The target is a Rieske domain-containing protein from Bergeyella cardium, possibly a single domain of it. The site is a surface made mostly of loops, and the binder is a 119-residue nanobody, numbered sequentially along its chain rather than by an antibody convention.

Target sequence: MSCFPKQYINFNLDLNFPSYNSLQHAGNWLYIDIDGSGTKGVIIYNKGTEFKIYDRNAPHLCPDENTTLEVIRDSSGFNKIHCKKDNSEWLLETGEPLKNTQVPPKTYRYTFENNILTVYN

Starting nanobody: QVQLVESGGGLVQPGGSLRLSCAASGFTISDYGLYWVRQAPGKGPEWLSHMYVVLNLKKYTDSVKGRFTISRDNAKNTLYLQMNSLKPDDTAVYYCVALDLSEDLVFYWGQGTQVTVSS

Predicted structure:
């Protein structure tokens, strides 16, 4: 998408800190919105064997106040990524599109050593 | 190297059936999001079916729901599309598509196989 914001992603999280501690456990996720986490922050999800790091900008829409991606839990117990603008949805666990889009979320690389999660693009 | 090779297309009469196969190499298909997509002459691509990695969830677009079935054989590393009750409107090139769920969520496309439904 030509109007997707240019993101500079470069930050660390020390998962020993109480604010980030839950990310050590499979199935947990957090919103992270700090210096170096882009224009709308990121969603970080611990999949168990790896982390998934999703930009909170909708990948298929020009940014506005309704295009910040959020995590929801449906009645079936699945965690999904959801966009209010068009009710598009993705699976939190994989990033696979579920509804109203075929464009997956933008994701970021990371390293994880000594309980320090470093995220970059 | 990720490769997807479709086969099983051809000419079939209305009401007939056809089974498409997609042989995958260079990756394990059970780790990827899997799709069938078709493109009719003069039209944009139509995403027909998605087999999700999580919980073997399957979805179909309304135009094929009840007539087409997506399935896979993990031992043969092969994706299938069973097409029943075929109509002239099903005439298209059919593509197997795989979504790499790692880093950048990249799609890989096969070369396509032609399906023609005509009396």
């Amino acid at each position: 998408m030509s109007c997707f914001p240019k993101q500079y992603i470069n930050f660390n999280l020390d998962l020993n800190f109480p604010s980030y501690n839950s990310l050590q456990h499979a199935g947990n996720w957090l919103y992270i919105d700090i210096d170096g986490s882009g224009t709308k922050g990121v969603i970080i999800y611990n999949k168990g064997t790896e982390f998934k790091i999703y930009d909170r900008n909708a990948p298929h829409l020009c940014p506005d106040e309704n295009t910040t991606l959020e995590v929801i839990r449906d009645s079936s117990g699945f965690n999904k990524i959801h966009c209010k603008k068009d009710n598009s949805e993705w699976l939190l666990e994989t990033g696979e599109p579920l509804k109203n889009t075929q464009v997956p979320p933008k994701t970021y690389r990371y390293t994880f050593e000594n309980n320090i999660l470093t995220v970059y693009n | 190297q990720v490769q997807l090779v479709e086969s099983g297309g051809g000419l079939v009469q209305p009401g007939g059936s056809l089974r498409l196969s997609c042989a995958a190499s260079g990756f394990t298909i059970s780790d990827y999001g899997l799709y069938w997509v078709r493109q009719a002459p003069g039209k944009g691509p139509e995403w027909l079916s998605h087999m999700y990695v999580v919980l073997n969830l399957k979805k179909y677009t309304d135009s094929v729901k009840g007539r087409f079935t997506i399935s896979r054989d993990n031992a043969k590393n092969t994706l299938y599309l069973q097409m029943n009750s075929l109509k002239p409107d099903d005439t298209a090139v059919y593509y197997c598509v795989a979504l790499d769920l790692s880093e950048d969520l990249v799609f890989y496309w096969g070369q396509g196989t032609q399906v023609t439904v005509s009396s």

The site centers on the target's loop residues Glu93 to Leu98, flanked by Lys52 and Leu91 on strands and by Phe78, Gln102, Pro104, Pro105 and Thr107 in loops. The nanobody's CDR2 starts out facing Phe78, Leu91 and the region around Glu96, while CDR3 reaches from Lys52 and Thr94 to the prolines and Thr107. All structures and outcomes here are computed, and none has been checked by experiment. Edits always refer to nanobody residues.

Candidate 1, Val54Leu + Leu101Thr + Asp104Ser, comes out ahead of the starting design in the prediction. In CDR2, leucine rests against the target's Glu93 as valine did. In CDR3, Thr101 keeps the backbone hydrogen bond to the target's Lys52 and the packing on Thr94 and Glu96, while position 104 still only grazes the target's Thr107. Removing a negative charge may help, but these unchanged contacts do not explain the gain. This becomes the running best.

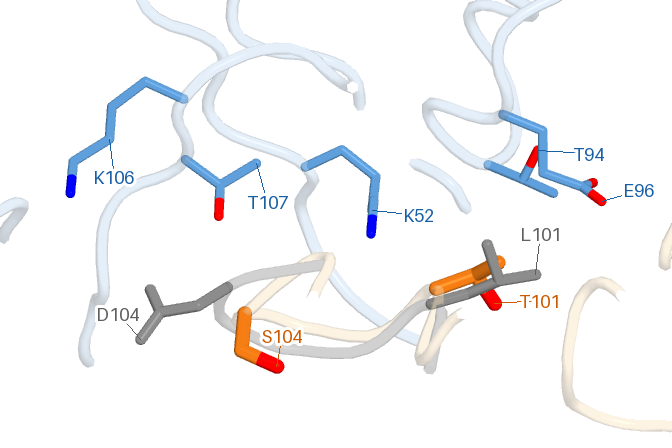
Leu101Thr and Asp104Ser near the target's Lys52, Thr94, Glu96 and Thr107, with old side chains gray, new ones orange and target residues blue. Throughout, dashed lines are the polar contacts of just the one model drawn; only those that persist from model to model count as bonds in the text.

Candidate 2 is Tyr52Phe + Leu54Arg + Leu105Ile, and predicted affinity decreases sharply. No reliable binding arrangement emerges. In the running best, Tyr52 of CDR2 lies against the target's Leu91, Glu96 and Leu98 and hydrogen-bonds to the Pro97 backbone, while Leu105 of CDR3 covers the target's Gly95, Pro104, Pro105 and Thr107. Phenylalanine lacks the hydroxyl, isoleucine branches closer to the backbone, and arginine brings a long, charged chain beside the target's Glu93. Any of these could be responsible.

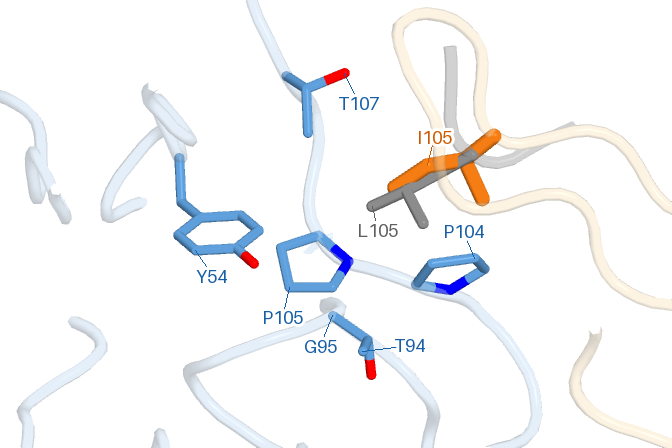
Leu105Ile beside the target's Gly95, Pro104, Pro105 and Thr107.

Candidate 3, Glu103Val + Leu105Ser, is expected to reduce affinity greatly, and its placement on the target is uncertain. Glu103 in CDR3 bonds to the target's Thr107 through its backbone, which valine could in principle also do. Serine is much too short to fill leucine's place against the prolines, making it the likelier cause, though the edits are not separated.

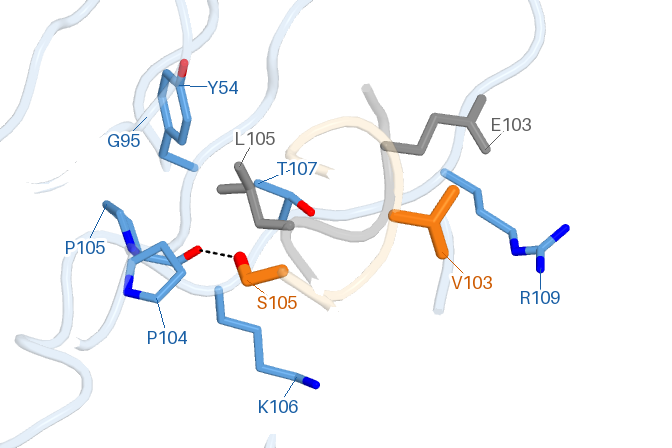
Leu105Ser and Glu103Val near the target's Pro104, Pro105, Thr107 and Arg109.

Candidate 4 carries Leu105Gln alone and is predicted to destabilize the complex severely, leaving no dependable pose. Glutamine is roughly leucine's size but ends in a polar amide. The target's proline rings offer that amide no hydrogen-bonding partner, so the patch appears to need a nonpolar side chain.

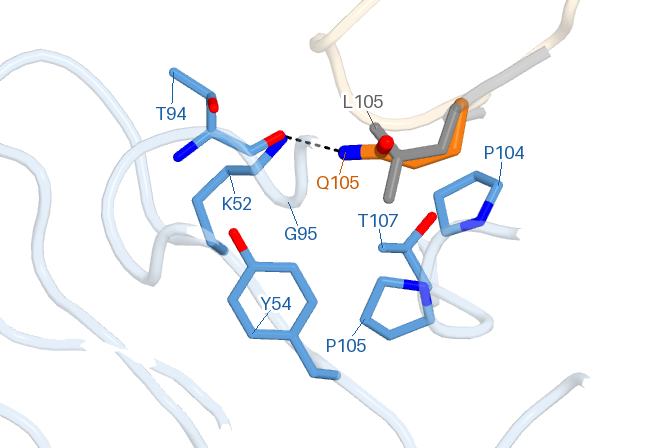
Leu105Gln facing the target's Gly95, Pro104, Pro105 and Thr107.

With Val53Ala + Thr101Lys + Glu103Asn, candidate 5 falls far behind in the prediction and cannot be placed with confidence. Alanine would give up much of the packing that Val53 in CDR2 makes on the target's Thr94 and Glu96. Lysine at 101 would bring positive charge near the target's Lys52, and asparagine alters the residue bonded to Thr107. Their separate effects are unknown.

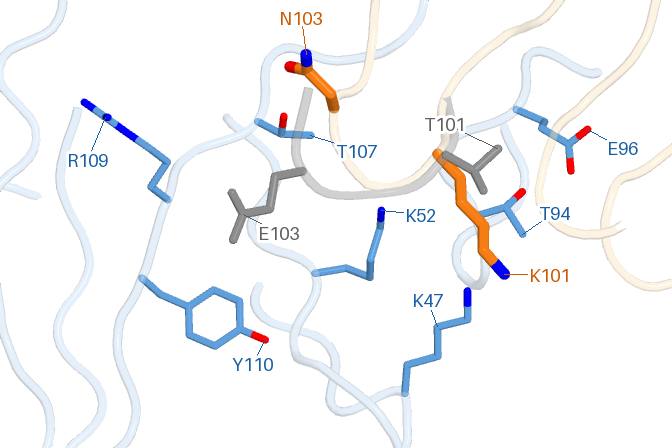
Thr101Lys and Glu103Asn, laid onto the earlier design's pose, near the target's Lys52, Thr94, Glu96 and Thr107.

For candidate 6, Leu55Phe + Glu103Gly, predicted affinity increases. Position 55 in CDR2 has no persistent target contact before or after, and Gly103 trades the backbone bond to the target's Thr107 for glancing contact with that residue and Lys52. Glycine may let CDR3 bend more comfortably, but the contacts offer no clear explanation. Both edits enter the running best.

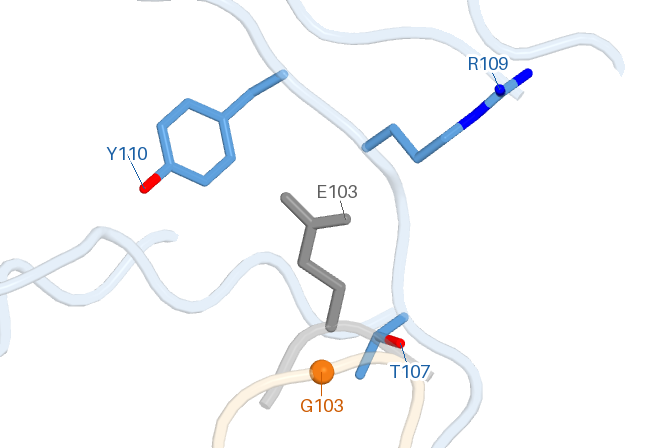
Glu103Gly near the target's Thr107, Arg109 and Tyr110.

Candidate 7, Tyr35Phe + Leu54Val + Thr101Leu, is expected to enhance affinity. The latter two edits restore starting residues. Val54 packs on the target's Glu93 and Thr94, where Leu54 had ceased to make steady contact, and Leu101 keeps the same partners as threonine. Phe35 in CDR1 remains peripheral, brushing the target's Gln102. Elsewhere, the nanobody's Phe55 gains contact with the target's Leu91, and its Leu105 loses Gly95. A closer CDR2 fit plausibly accounts for the gain, and all three edits are carried forward.

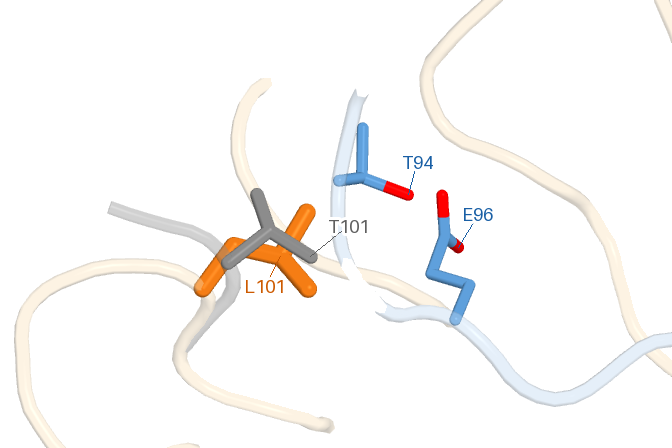
Thr101Leu against the target's Thr94 and Glu96.

Candidate 8 combines Phe35Ile + Val53Lys + Leu101Tyr, and the prediction puts it far behind the running best. No convincing pose is found. Val53 and Leu101 both press on the target's Glu96 while making backbone hydrogen bonds. Lysine might seem a good partner for a glutamate, but its length, or tyrosine's bulk, could disturb that close approach. A contribution from Ile35 cannot be excluded.

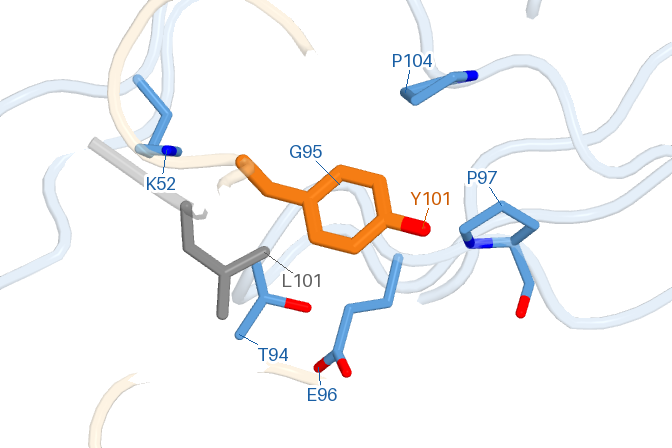
Leu101Tyr, overlaid on the earlier design's pose, near the target's Lys52, Thr94 and Glu96.

In candidate 9, Val53Lys + Leu101Asn + Leu105Tyr is predicted to destabilize the complex strongly, again without a trustworthy arrangement. Compact nonpolar side chains give way to a charge and an amide beside the target's Glu96, and to a large ring at its prolines. With so much packing altered together, no single edit can be blamed.

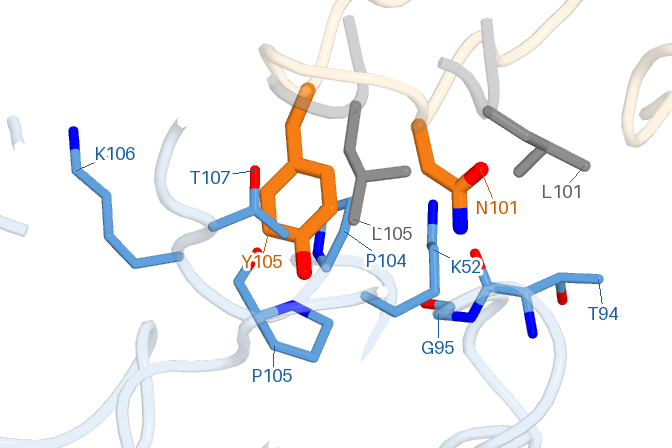
Leu105Tyr and Leu101Asn, overlaid on the earlier design's pose, near the target's Lys52, Thr94, Pro104 and Pro105.

Predicted affinity decreases steeply for candidate 10, Phe35Leu + Phe55Asp + Leu105Phe. Leu35 remains marginal, but Asp55 loses the packing on the target's Phe78 and Leu91, a greasy surface ill suited to a carboxylate. Phe105 keeps leucine's partners and adds the target's Gly95, yet the nanobody's Val53 and Leu99 stop packing on Glu96, and its Val54 leaves Thr94. The larger ring may be shifting the interface.

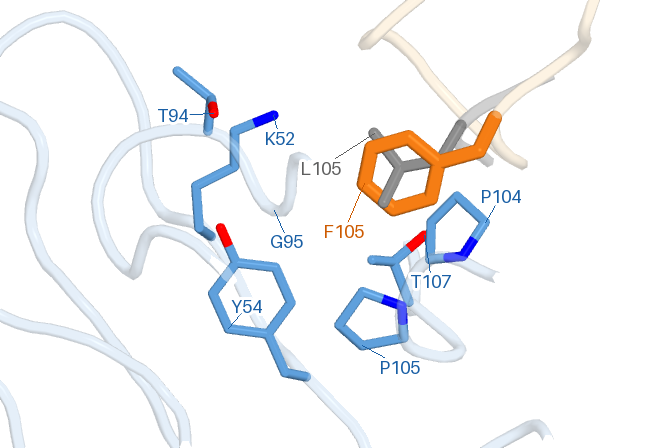
Leu105Phe against the target's Gly95, Pro104, Pro105 and Thr107.

Candidate 11, the single edit Tyr52Gln, is expected to reduce affinity substantially. Glutamine touches the target's Leu98 and bonds to its backbone, but abandons tyrosine's contacts with Leu91, Glu96 and Pro97. Its neighbors rearrange: the nanobody's Val54 exchanges Glu93 and Thr94 for Leu91 and a backbone bond to Glu96, Phe55 leaves Leu91, and Phe35 settles on Gln102. These new contacts apparently cannot replace a broad ring that both packs and hydrogen-bonds.

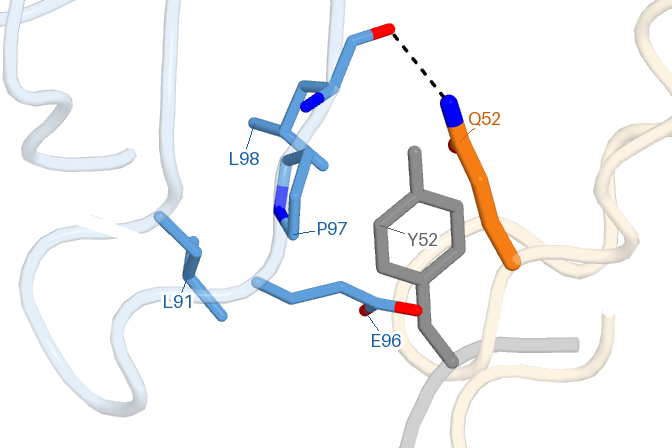
Tyr52Gln among the target's Leu91, Glu96, Pro97 and Leu98.

Candidate 12, Phe35Thr + His50Arg + Gly103Asn, comes out far behind in the prediction. His50 in CDR2 packs on the target's Glu96 and hydrogen-bonds to it and to the Pro97 backbone. Arginine forms no salt bridge there, instead lying on Pro97 and bonding to Gln102. The nanobody's Val53 also loses Glu96, and Val54 loses Glu93. Thr35 has no stable contact, and Asn103 drops the backbone bond to Thr107 that Gly103 makes in the running best. The weakened hold on Glu96 is a likely cause.

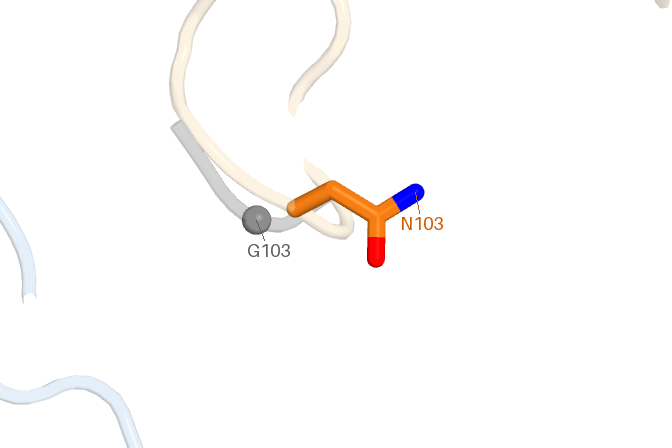
Gly103Asn, with no target residue near enough to be drawn.

Candidate 13, Phe55Tyr alone, is predicted to stabilize the complex. The ring keeps its place against the target's Phe78 and Leu91 and now also touches Glu93. Tyrosine seems to suit this boundary between nonpolar and charged surface, although no new hydrogen bond appears. It joins the running best.

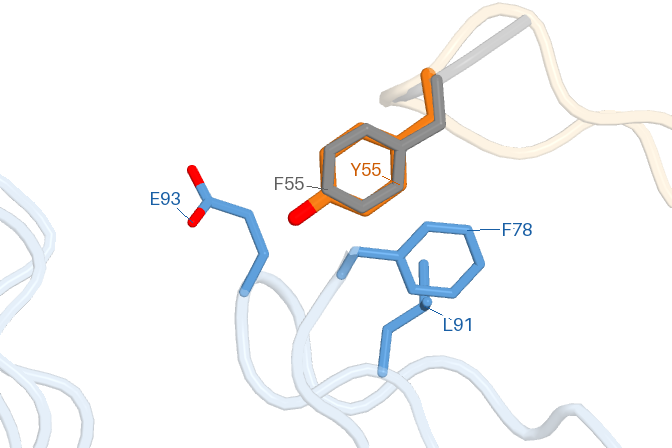
Phe55Tyr beside the target's Phe78, Leu91 and Glu93.

Candidate 14, Tyr52His + Tyr55Leu + Ser104Trp, brings a large decrease in predicted affinity and no well-defined pose. Both tyrosines that meet the target's Leu91 are replaced by smaller residues, probably thinning the CDR2 packing. Tryptophan also adds considerable bulk where serine only skims the target's Thr107.

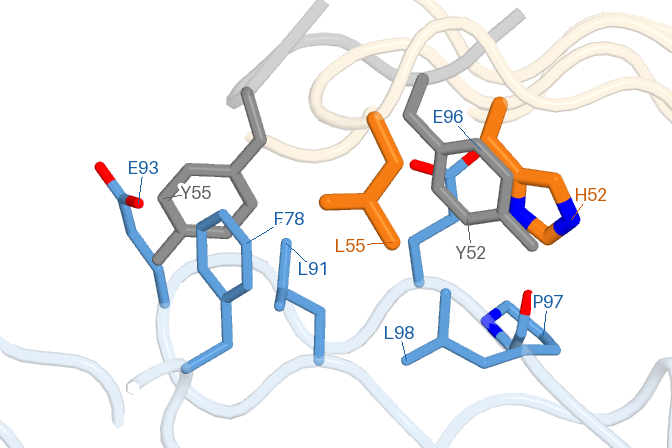
Tyr52His and Tyr55Leu near the target's Phe78, Leu91, Glu96 and Leu98.

With Tyr52His + Ser104Thr + Leu105Phe, candidate 15 is expected to reduce affinity markedly, and its position on the target is unresolved. Threonine is a modest change at a marginal position. More suspect are histidine, which may be too short to reach the target's Pro97 backbone, and phenylalanine, which may crowd the prolines.

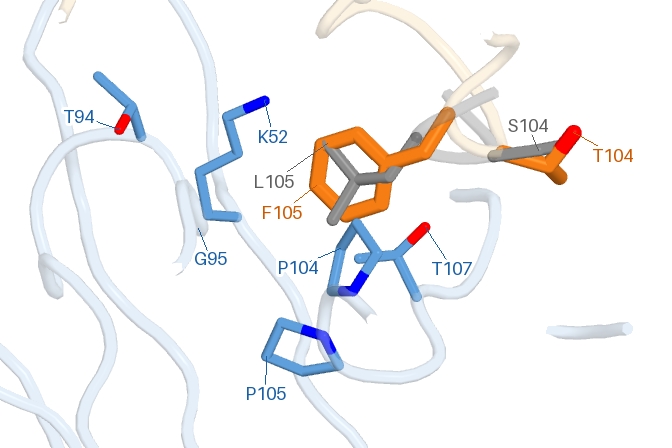
Leu105Phe and Ser104Thr near the target's Pro104, Pro105 and Thr107.

Candidate 16, Tyr52Leu + Leu105Tyr, trails far behind in the prediction. Leu52 still packs on the target's Glu96 and Leu98 but loses Leu91 and the bond to Pro97. Tyr105 gains a hydrogen bond to the target's Thr94 backbone while leaving Pro105. The nanobody's Leu57 picks up Phe78, but its Lys59 loses a bond to the Leu98 backbone and its Leu99 leaves Glu96. The new contacts seem a poor exchange for the old.

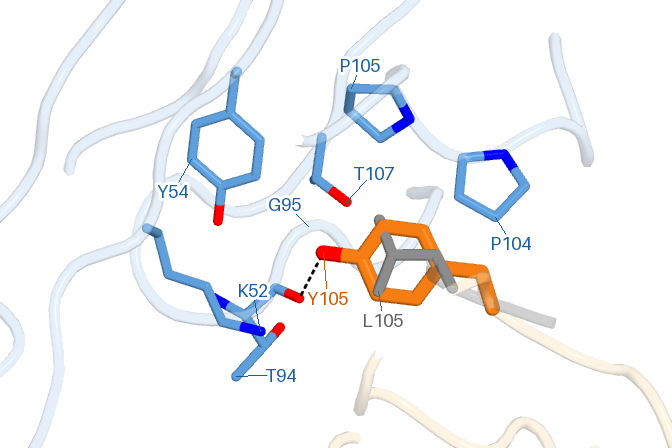
Leu105Tyr near the target's Thr94, Pro104, Pro105 and Thr107.

Candidate 17, Tyr52His + Val54Ser, is predicted to destabilize the complex heavily, with no credible pose. Serine would offer less surface to the target's Glu93 and Thr94 than valine does. Histidine, though aromatic and able to hydrogen-bond, again probably lacks tyrosine's reach, but it is never tested alone.

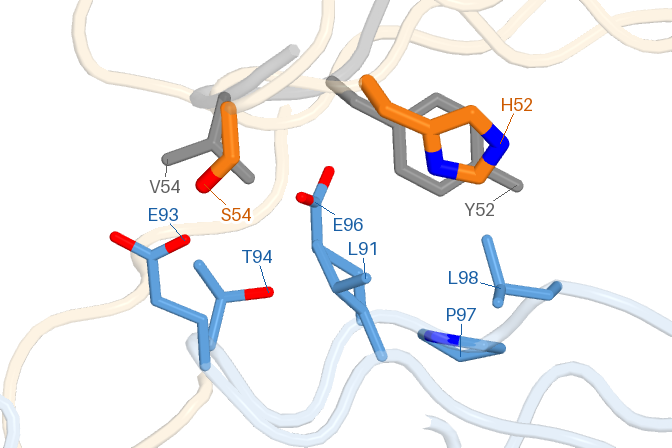
Tyr52His and Val54Ser near the target's Leu91, Glu93, Thr94, Glu96 and Leu98.

The best design overall is candidate 13, which comes out far ahead of the start in the prediction and has a confidently modelled interface. Its net edits are Tyr35Phe + Leu55Tyr + Glu103Gly + Asp104Ser.

Final nanobody: QVQLVESGGGLVQPGGSLRLSCAASGFTISDYGLFWVRQAPGKGPEWLSHMYVVYNLKKYTDSVKGRFTISRDNAKNTLYLQMNSLKPDDTAVYYCVALDLSGSLVFYWGQGTQVTVSS

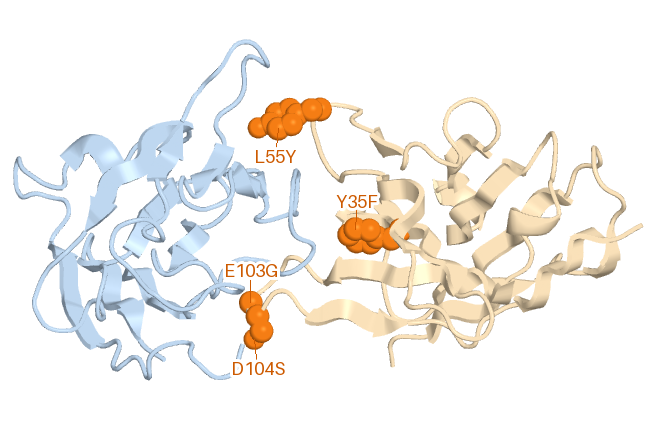
The whole final complex, with the target pale blue, the nanobody pale orange and side chains that differ from the start as orange spheres.

The predictions favor a binder that surrounds the target's Glu96 with His50, Tyr52, Val53, Leu99 and Leu101, combining close packing with hydrogen bonds. Single edits give the firmest support to tyrosine at 52, spanning the target's Leu91 to Leu98, leucine at 105 on the proline patch, and tyrosine at 55 against Phe78, Leu91 and Glu93. The nanobody's Trp47, Lys59 and Phe107 add contacts but are never varied.

Combined edits suggest more tentatively that position 54 suits valine or leucine, 101 leucine or threonine, and 103 and 104 small, uncharged residues. The predictions argue against replacing Tyr52, against polar or aromatic residues at 105, and against acid at 55. They also discourage adding long, positive side chains at 50, 53 or 101 simply because the target's Glu96 is nearby, since every candidate containing one falls far behind.